Side-chain substitutions in a minibinder for MgrA

The target was the HTH-type transcriptional regulator MgrA from Helicobacter.

Target sequence: MSYKKIKEIDEQSLKNYRFTRLFGMTARHIENYIYKLLQPYGLGFEQTGMLFLLPCRKDLQLNDIVKESLKDKTTISRAISSLEKKGFITKTHSHRDKRIVYINITQEGKDKLQELTDSTIFSEAESIFTNALTTEEQEIFKQCLTKILKGML

Starting binder sequence: DRKFSPELTEKLIRFLKFASLFDGTKDDDIQQSLEKIIPIVEEFLKTGKTSLSAFIKFVREKGKDLNPSVVEMAENAAEYLVDQAESQ

Computed backbone of the complex, before any changes:
């Protein structure tokens, strides 16, 4: 018997999955959907987050970003280098201490932020939940996620 | 006094939602405060006020129990949006 791809997953098959598998599949599909929403803008998750951070923080130093991030230094450095190559940020050294590197947003970076802010990306990401779940189901789901997360922190 | 229109307030709400969605900070207090500052900005929108100084005063008062860095972030983002609007 030859292998055939499943074209459509029915609800009964989903109900047979363990919680960890079902949650993992759901999380991966959500992440992939959001990643696809970002693709027309030429940005990844880390690059997008850093670009939004810059207007929020005055005199932002590279070391501050590394210190405060859940991501490792290599991931941060790659995202910053990519943003610089795209012309969205610049690096400047402090006159007082050249080991201090300030990150500044360029006008091209500001234009990109406005493009993202004016987009439907956030509303489309939120619609994943609001299209699938009632308001009551959303509240119950948040409560369940909160219980699980609190047990892991 | 610099103008902070309802349109700019709406843009700030979207901006903060993006910042929260892609935020990579490891500080849970900052993340929770970021989620709580968004409804405060939505409340300001309902006041009908259009002054940047009125906005800053409002978020400082309503957000006084939040992480001060997040209140500052909201103020800085509002100033950024006003700067952008004035340069156009």
């Amino acid at each position: 018997m030859s292998y055939k791809k499943i074209k459509e997953i029915d609800e009964q098959s989903l109900k047979n999955y363990r919680f960890t598998r079902l949650f993992g599949m759901t999380a991966r599909h959500i992440e992939n959907y959001i990643y696809k929403l970002l693709q027309p803008y030429g940005l990844g998750f880390e690059q997008t987050g850093m670009l939004f951070l810059l207007p929020c923080r005055k005199d932002l130093q590279l070391n501050d970003i590394v210190k405060e991030s859940l991501k490792d230094k290599t991931t941060i450095s790659r995202a910053i280098s990519s943003l610089e190559k795209k012309g969205f940020i610049t690096k400047t050294h402090s006159h007082r201490d050249k080991r201090i590197v300030y990150i500044n947003i360029t006008q091209e970076g500001k234009d990109k932020l406005q493009e993202l802010t004016d987009s439907t990306i956030f509303s489309e990401a939120e619609s994943i939940f609001t299209n699938a779940l009632t308001t009551e189901e959303q509240e119950i789901f948040k409560q369940c996620l909160t219980k699980i997360l609190k047990g892991m922190l | 006094d610099r103008k902070f229109s309802p349109e700019l307030t709406e843009k700030l709400i979207r901006f903060l939602k993006f910042a929260s969605l892609f935020d990579g900070t490891k500080d849970d207090d900052i993340q929770q405060s970021l989620e709580k500052i968004i409804p405060i900005v939505e409340e300001f929108l309902k006041t009908g006020k259009t002054s940047l100084s009125a906005f800053i005063k409002f978020v400082r008062e309503k957000g006084k129990d939040l992480n001060p860095s997040v209140v500052e972030m909201a103020e800085n983002a509002a100033e950024y949006l006003v700067d952008q609007a004035e340069s156009q």

None of these binders was made or assayed, and every structure and effect on binding described here is a prediction.

Round 1. The starting binder served as the parent sequence, the best design so far. L21H replaced a leucine in its first helix that rested against target F122. Computed binding went down sharply, and the leucine was kept. The variant could not be placed reliably on the target, so its contacts were unknown. A polar imidazole was plausibly a poor substitute for leucine beside a phenyl ring.

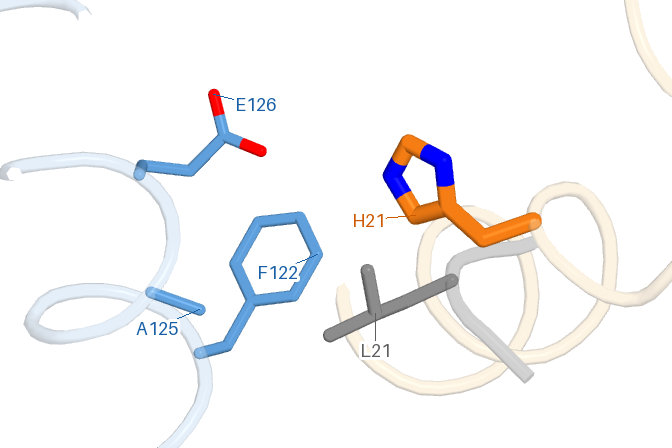
L21H is shown near target F122, A125 and E126, with the old side chain in gray, the new one in orange and target residues in blue. These views use one predicted model apiece and draw its polar contacts as dashes; the text goes by what most predictions agree on, which may be fewer bonds.

Round 2. K26Y changed a binder loop lysine that hydrogen-bonded to the backbone of target K67 and E68 and lay against target L70. The variant was predicted to bind worse and was set aside. The tyrosine touched target L53 instead, binder D27 took over the backbone bond to target E68, and binder F18 lost contact with target F122. The ring apparently shifted the loop into a less favorable alignment.

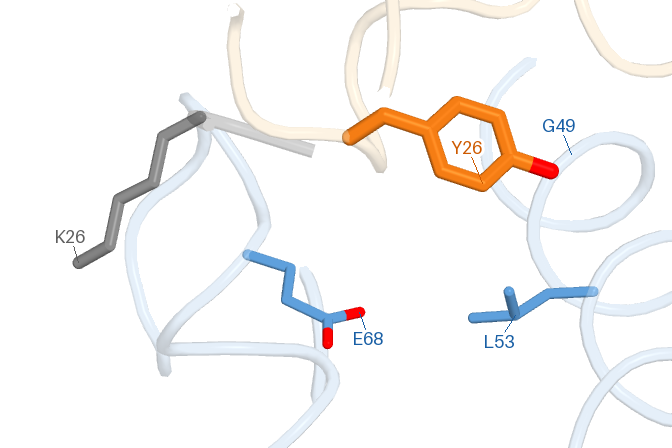
K26Y is shown with target G49, L53 and E68, with the old binder superimposed on the new pose.

Round 3. A77I enlarged an alanine in the binder's fourth helix that only grazed target P55 and C56. The substitution was predicted to be harmful, so alanine stayed. Isoleucine packed against target C56, but neighboring binder N76 no longer did. The branched side chain may have gained its contact by crowding out a more useful one.

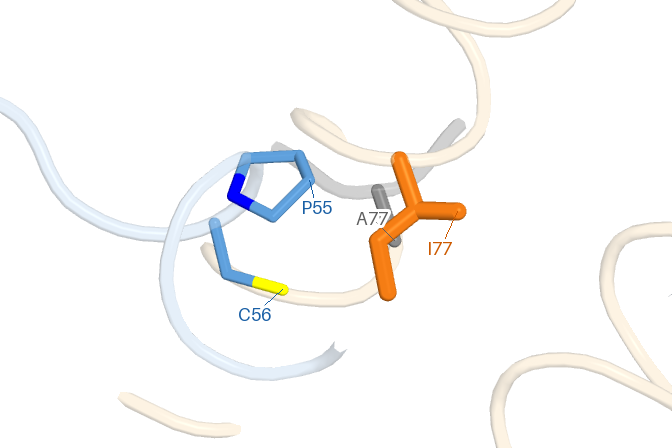
A77I is shown beside target P55 and C56.

Round 4. F15Q altered a phenylalanine in the binder's first helix that sat against target F52, P55 and C56. Computed binding went down, and the parent sequence stood. Glutamine retained only the contact with target F52. Its flexible, polar side chain probably covered this nonpolar patch less effectively.

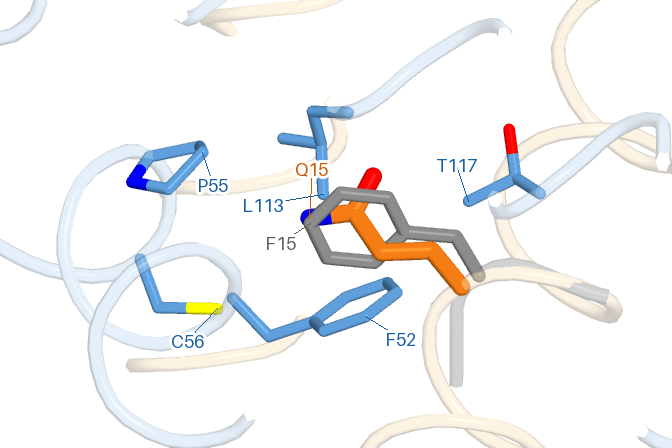
F15Q is shown among target F52, P55, C56, L113 and T117.

Round 5. N76Q lengthened an asparagine in the binder's fourth helix that touched target C56 and hydrogen-bonded to its backbone. This was predicted to destabilize the complex severely and was not retained. No dependable binding arrangement emerged. Because both residues carry an amide, the result suggested that reach mattered: one extra methylene could have pushed the amide out of hydrogen-bonding position.

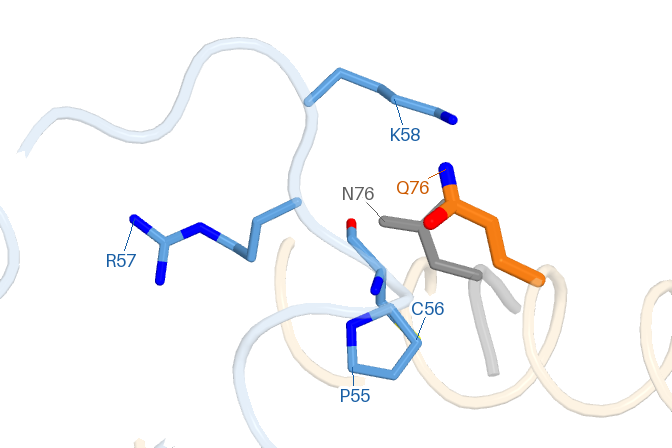
N76Q is shown alongside target P55, C56, R57 and K58.

Round 6. D23Y replaced a binder loop aspartate that had no consistent contact with the target. Computed binding went up greatly, and the variant became the parent sequence. Tyrosine lay against target L53 and formed a hydrogen bond with target E68. It likely suited this mixed surface by offering a ring to the leucine and a hydroxyl to the glutamate. Removing a negative charge near that glutamate may also have helped.

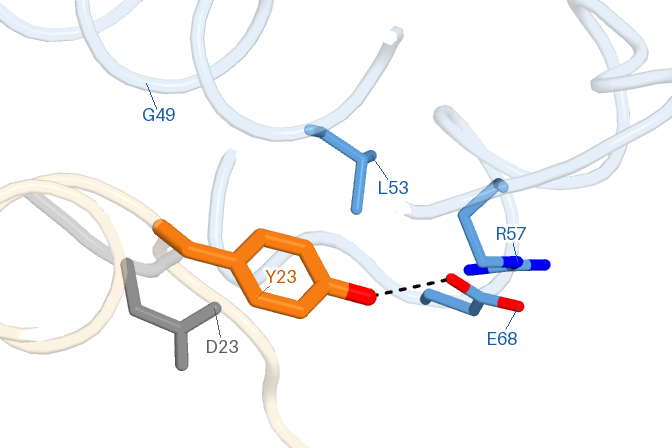
D23Y is shown with target G49, L53, R57 and E68.

Round 7. F15N+F18Y changed two rings in the binder's first helix. F15 had contacted target F52, P55 and C56, while F18 had contacted target F52, L116, I121 and F122. The double variant was predicted to bind worse and was dropped. Binder N15 kept target F52 and hydrogen-bonded to T117, but lost P55 and C56. Binder Y18 preserved the old packing and added hydrogen bonds to target S119 and the backbone of L116 and I121. The new polar bonds seemingly did not repay the lost nonpolar contact, although the effects of the two substitutions could not be separated.

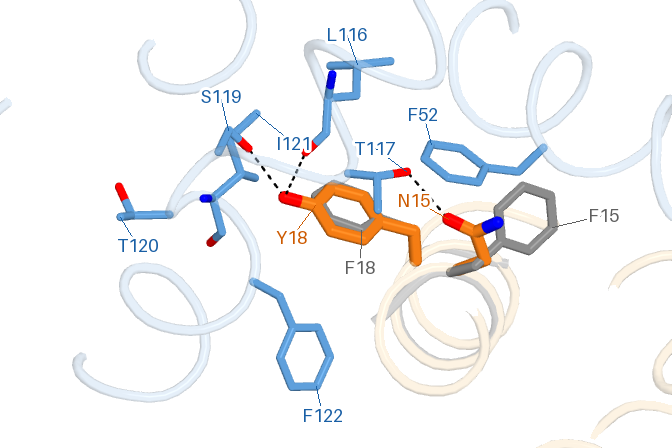
F15N+F18Y is shown with target F52, L116, T117, S119, I121 and F122.

Round 8. D28L exchanged an aspartate in the binder's second helix that made no lasting target contact. The substitution was predicted to be harmless but offered no clear gain, so the parent sequence was unchanged. Leucine did not engage the target either. The position presumably lay too far from the interface for its charge or hydrophobicity to matter much.

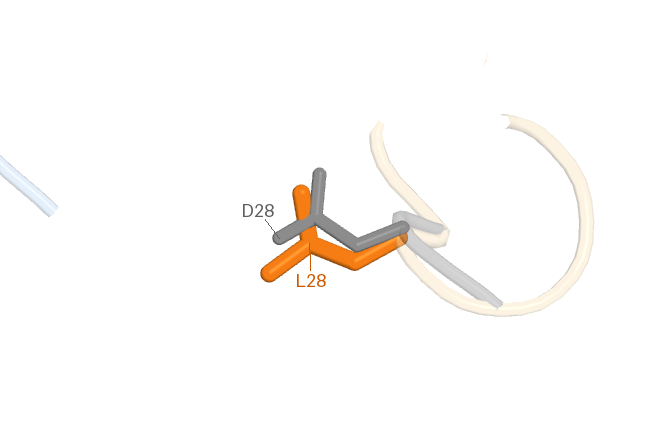
D28L is shown with no target residue near enough to be drawn.

Round 9. F15L put an aliphatic side chain where the binder's ring had met target F52, P55 and C56. Computed binding stayed about level, and phenylalanine was retained. Leucine reached target F52 and P55 but not C56. Elsewhere, binder A77 gained a backbone hydrogen bond with target P55, and binder F18 lost contact with target F122. Set beside F15Q, this suggested that nonpolar character mattered more here than aromaticity.

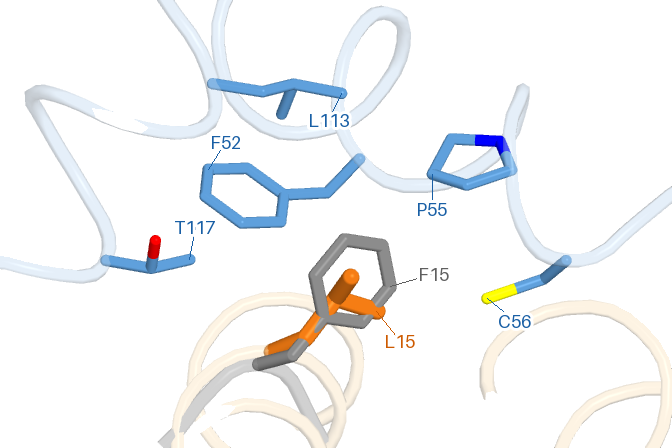
F15L is shown near target F52, P55, C56, L113 and T117.

Round 10. F15W placed a larger ring at the same binder position, where phenylalanine touched target F52, P55 and C56. The variant was predicted to bind far worse and was discarded. Tryptophan kept those partners and added target L113, while binder K11 gained a salt bridge with target D118. However, binder F18 lost target F122, and binder Q84 lost target K110. These contacts alone did not explain so large a drop; the indole may have been too bulky to fit without strain.

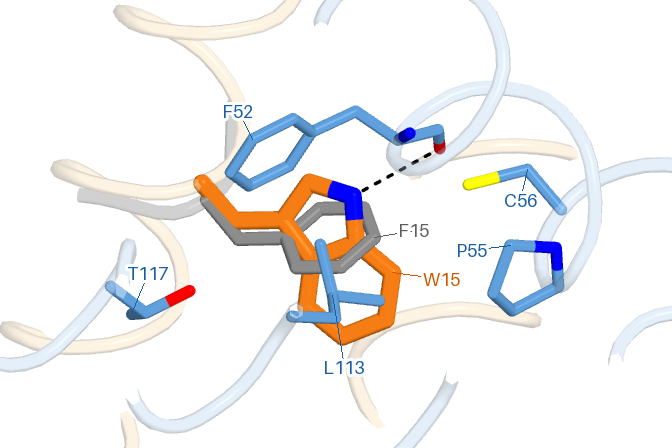
F15W is shown among target F52, P55, C56, L113 and T117.

Round 11. K11N replaced a lysine in the binder's first helix that only brushed target T117 and D118. The predicted effect was neutral, and lysine stayed. Asparagine made a hydrogen bond to target Q114. At the edge of an interface, such a bond competes with water, which may be why it brought no clear benefit.

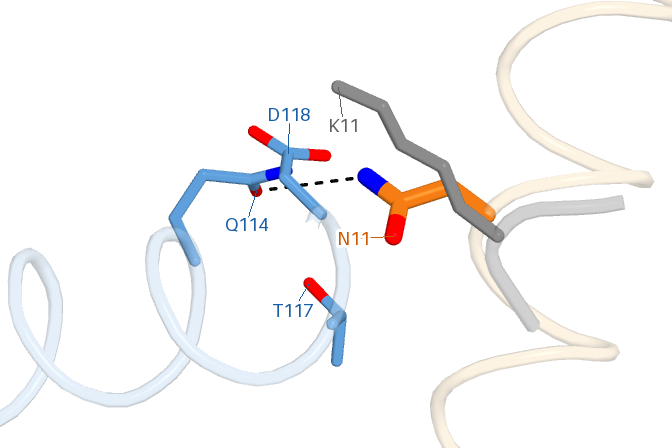
K11N is shown beside target Q114, T117 and D118.

Round 12. K26G removed the side chain of the binder loop lysine, which in this parent sequence bonded to the backbone of target K67 and E68 and rested on S69 and L70. This was predicted to destabilize the complex and was not carried forward. Glycine preserved only the backbone bond with target E68. Together with K26Y, the result suggested that lysine's long, slender side chain helped seat the loop. Glycine may also have made the loop more costly to order.

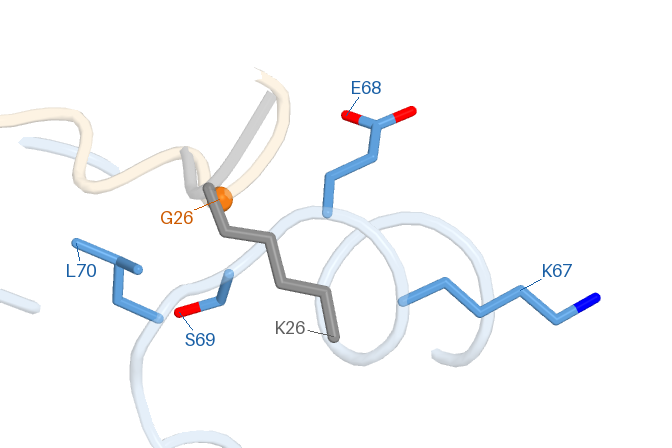
K26G is shown along target K67, E68, S69 and L70.

Round 13. K17H+F18Q changed neighbors in the binder's first helix. K17 had leaned on target F122, and F18 on target F52, L116, I121 and F122. The variant was predicted to bind about as well as the parent sequence, which was kept. Binder H17 still touched target F122. Binder Q18 packed only on target F52, but hydrogen-bonded to target S119 and the backbone of L116, S119 and F122. Binder F15 also gained target L113 and T117, and binder A19 gained target F52. These additions may have offset the lost packing, and the ring at position 18 appeared dispensable, at least in this combination.

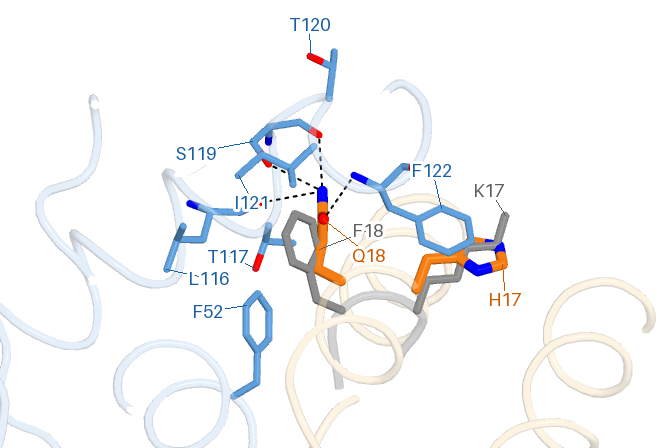
K17H+F18Q is shown with target F52, L116, T117, S119, I121 and F122.

Round 14. N76D introduced a carboxylate where the binder's asparagine lay against target C56 and bonded to its backbone. Computed binding went down steeply, so asparagine remained. The model gave no trustworthy placement from which to read contacts. Aspartate matches asparagine in size, but its charged side chain cannot donate a hydrogen bond. Taken with N76Q, this suggested a need for a neutral donor of just asparagine's length.

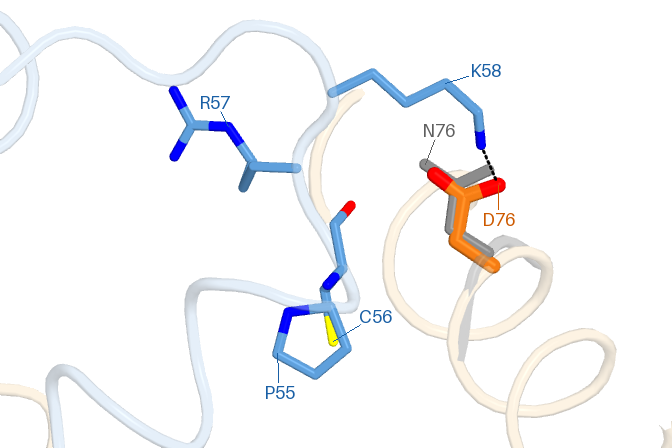
N76D is shown near target P55, C56, R57 and K58.

Round 15. Y80M replaced a tyrosine in the binder's fourth helix that rested on target P55 and K110. The substitution was predicted to be very harmful and was rejected. Methionine touched the same residues, while binder Q84 lost target K110 and binder F15 gained target T117. Those modest shifts did not account for the size of the effect. A rigid, flat ring may have covered the proline and the lysine's hydrocarbon stem better than a flexible chain could.

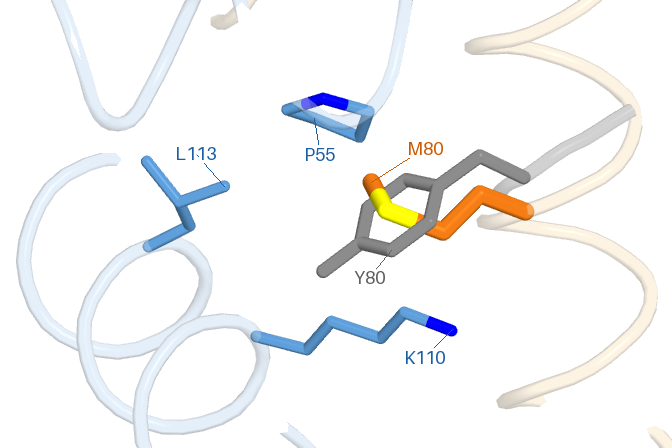
Y80M is shown beside target P55, K110 and L113.

Round 16. Y23K changed the binder loop tyrosine that contacted target L53 and hydrogen-bonded to target E68. The variant was predicted to bind much worse, and tyrosine was kept. Lysine scarcely reached either partner, and binder K26 lost its bond to the backbone of target K67. Since both aspartate and lysine fared far worse than tyrosine, ring packing combined with a hydrogen bond probably counted for more here than charge.

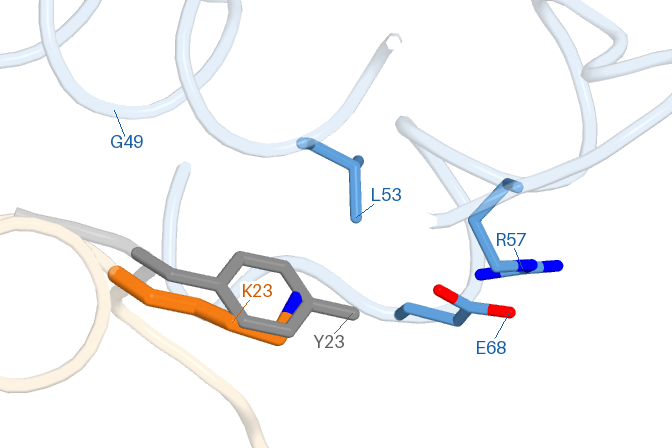
Y23K is shown with target G49, L53, R57 and E68.

Round 17. F18L put a smaller nonpolar residue in the binder's first helix, where phenylalanine met target F52, L116, I121 and F122. It was predicted to stabilize the complex and entered the parent sequence. Leucine kept all of those partners except L116. Binder K11 gained a salt bridge with target D118, binder F15 reached target L113, and binder A19 reached target F52, although binder Q84 lost target K110. The smaller side chain may have let the helix settle more closely. K17H+F18Q had produced some of the same neighboring contacts, but leucine would have avoided the cost of burying an amide.

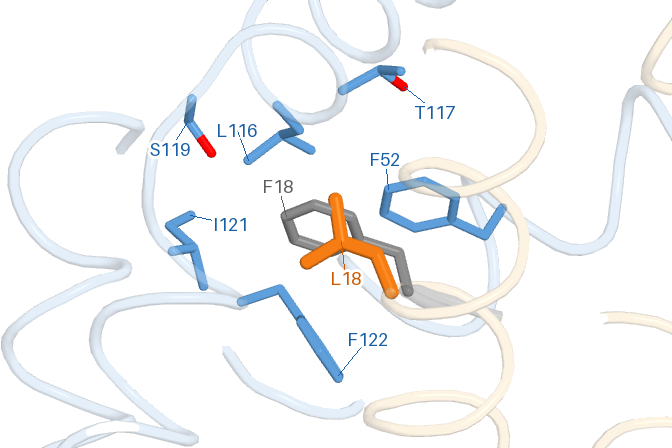
F18L is shown among target F52, L116, T117, S119, I121 and F122.

Round 18. A19L+S69Q changed an alanine in the binder's first helix that touched target F52, and a serine in its fourth helix with no regular target contact. The pair was predicted to be helpful, and both were carried forward. Binder L19 spanned target F52 and L53, whereas binder Q69 only skimmed target R57. Binder M73 gained packing on target R57, while hydrogen bonds were lost from binder Y80 to the backbone of target K110 and Q114, and from binder Q84 to target Q107. Fuller coverage of the nonpolar surface was a plausible explanation, but neither substitution was tried alone.

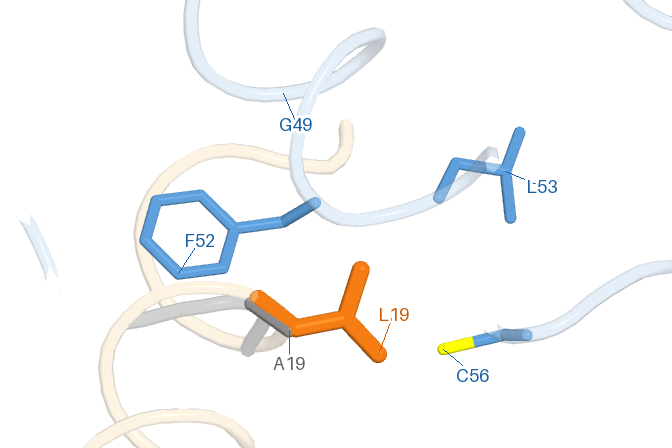
A19L is shown near target G49, F52, L53 and C56.

The best design overall came from round 18. It carried F18L+A19L+D23Y+S69Q and was predicted to bind far better than the starting binder, with a confidently modelled interface.

Final binder sequence: DRKFSPELTEKLIRFLKLLSLFYGTKDDDIQQSLEKIIPIVEEFLKTGKTSLSAFIKFVREKGKDLNPQVVEMAENAAEYLVDQAESQ

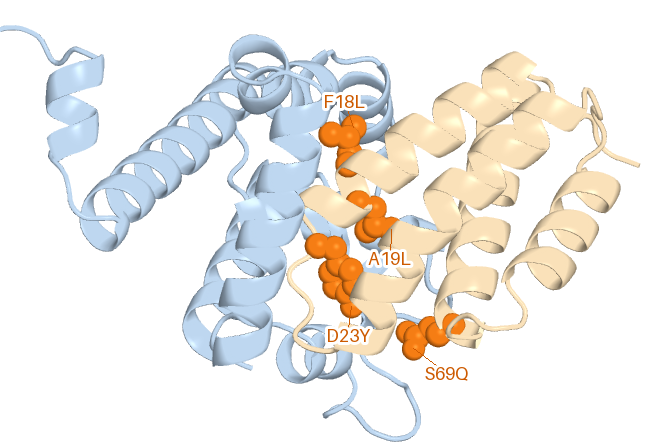
The whole final complex is shown with the target in pale blue, the binder in pale orange and the side chains that differ from the start as orange spheres.

For this target, the predictions favored a first binder helix with a nonpolar face of well-matched size, laid across target F52, L53, P55, I121 and F122. That meant phenylalanine or leucine at binder position 15 and leucine at 18 and 21, with leucine at 19 favored in combination with Q69. Binder F22 contacted target I34, L38, F45, T48 and I121, and binder R14 paired with target D118, but neither position was varied. In the binder loop, the predictions favored tyrosine at 23 to span target L53 and E68, and lysine at 26 to lie along target K67 to L70. In the fourth helix, they favored asparagine at 76 for the backbone of target C56, a small residue at 77, and tyrosine at 80 against target P55 and K110.

The binder substitutions they disfavored were polar or oversized residues at 15, histidine at 21, either charge at 23, tyrosine or glycine at 26, a longer or acidic residue at 76, branched bulk at 77 and methionine in place of the ring at 80. Added contacts alone did not reliably raise computed binding; side chains seemed to help when their size and polarity also suited the target surface.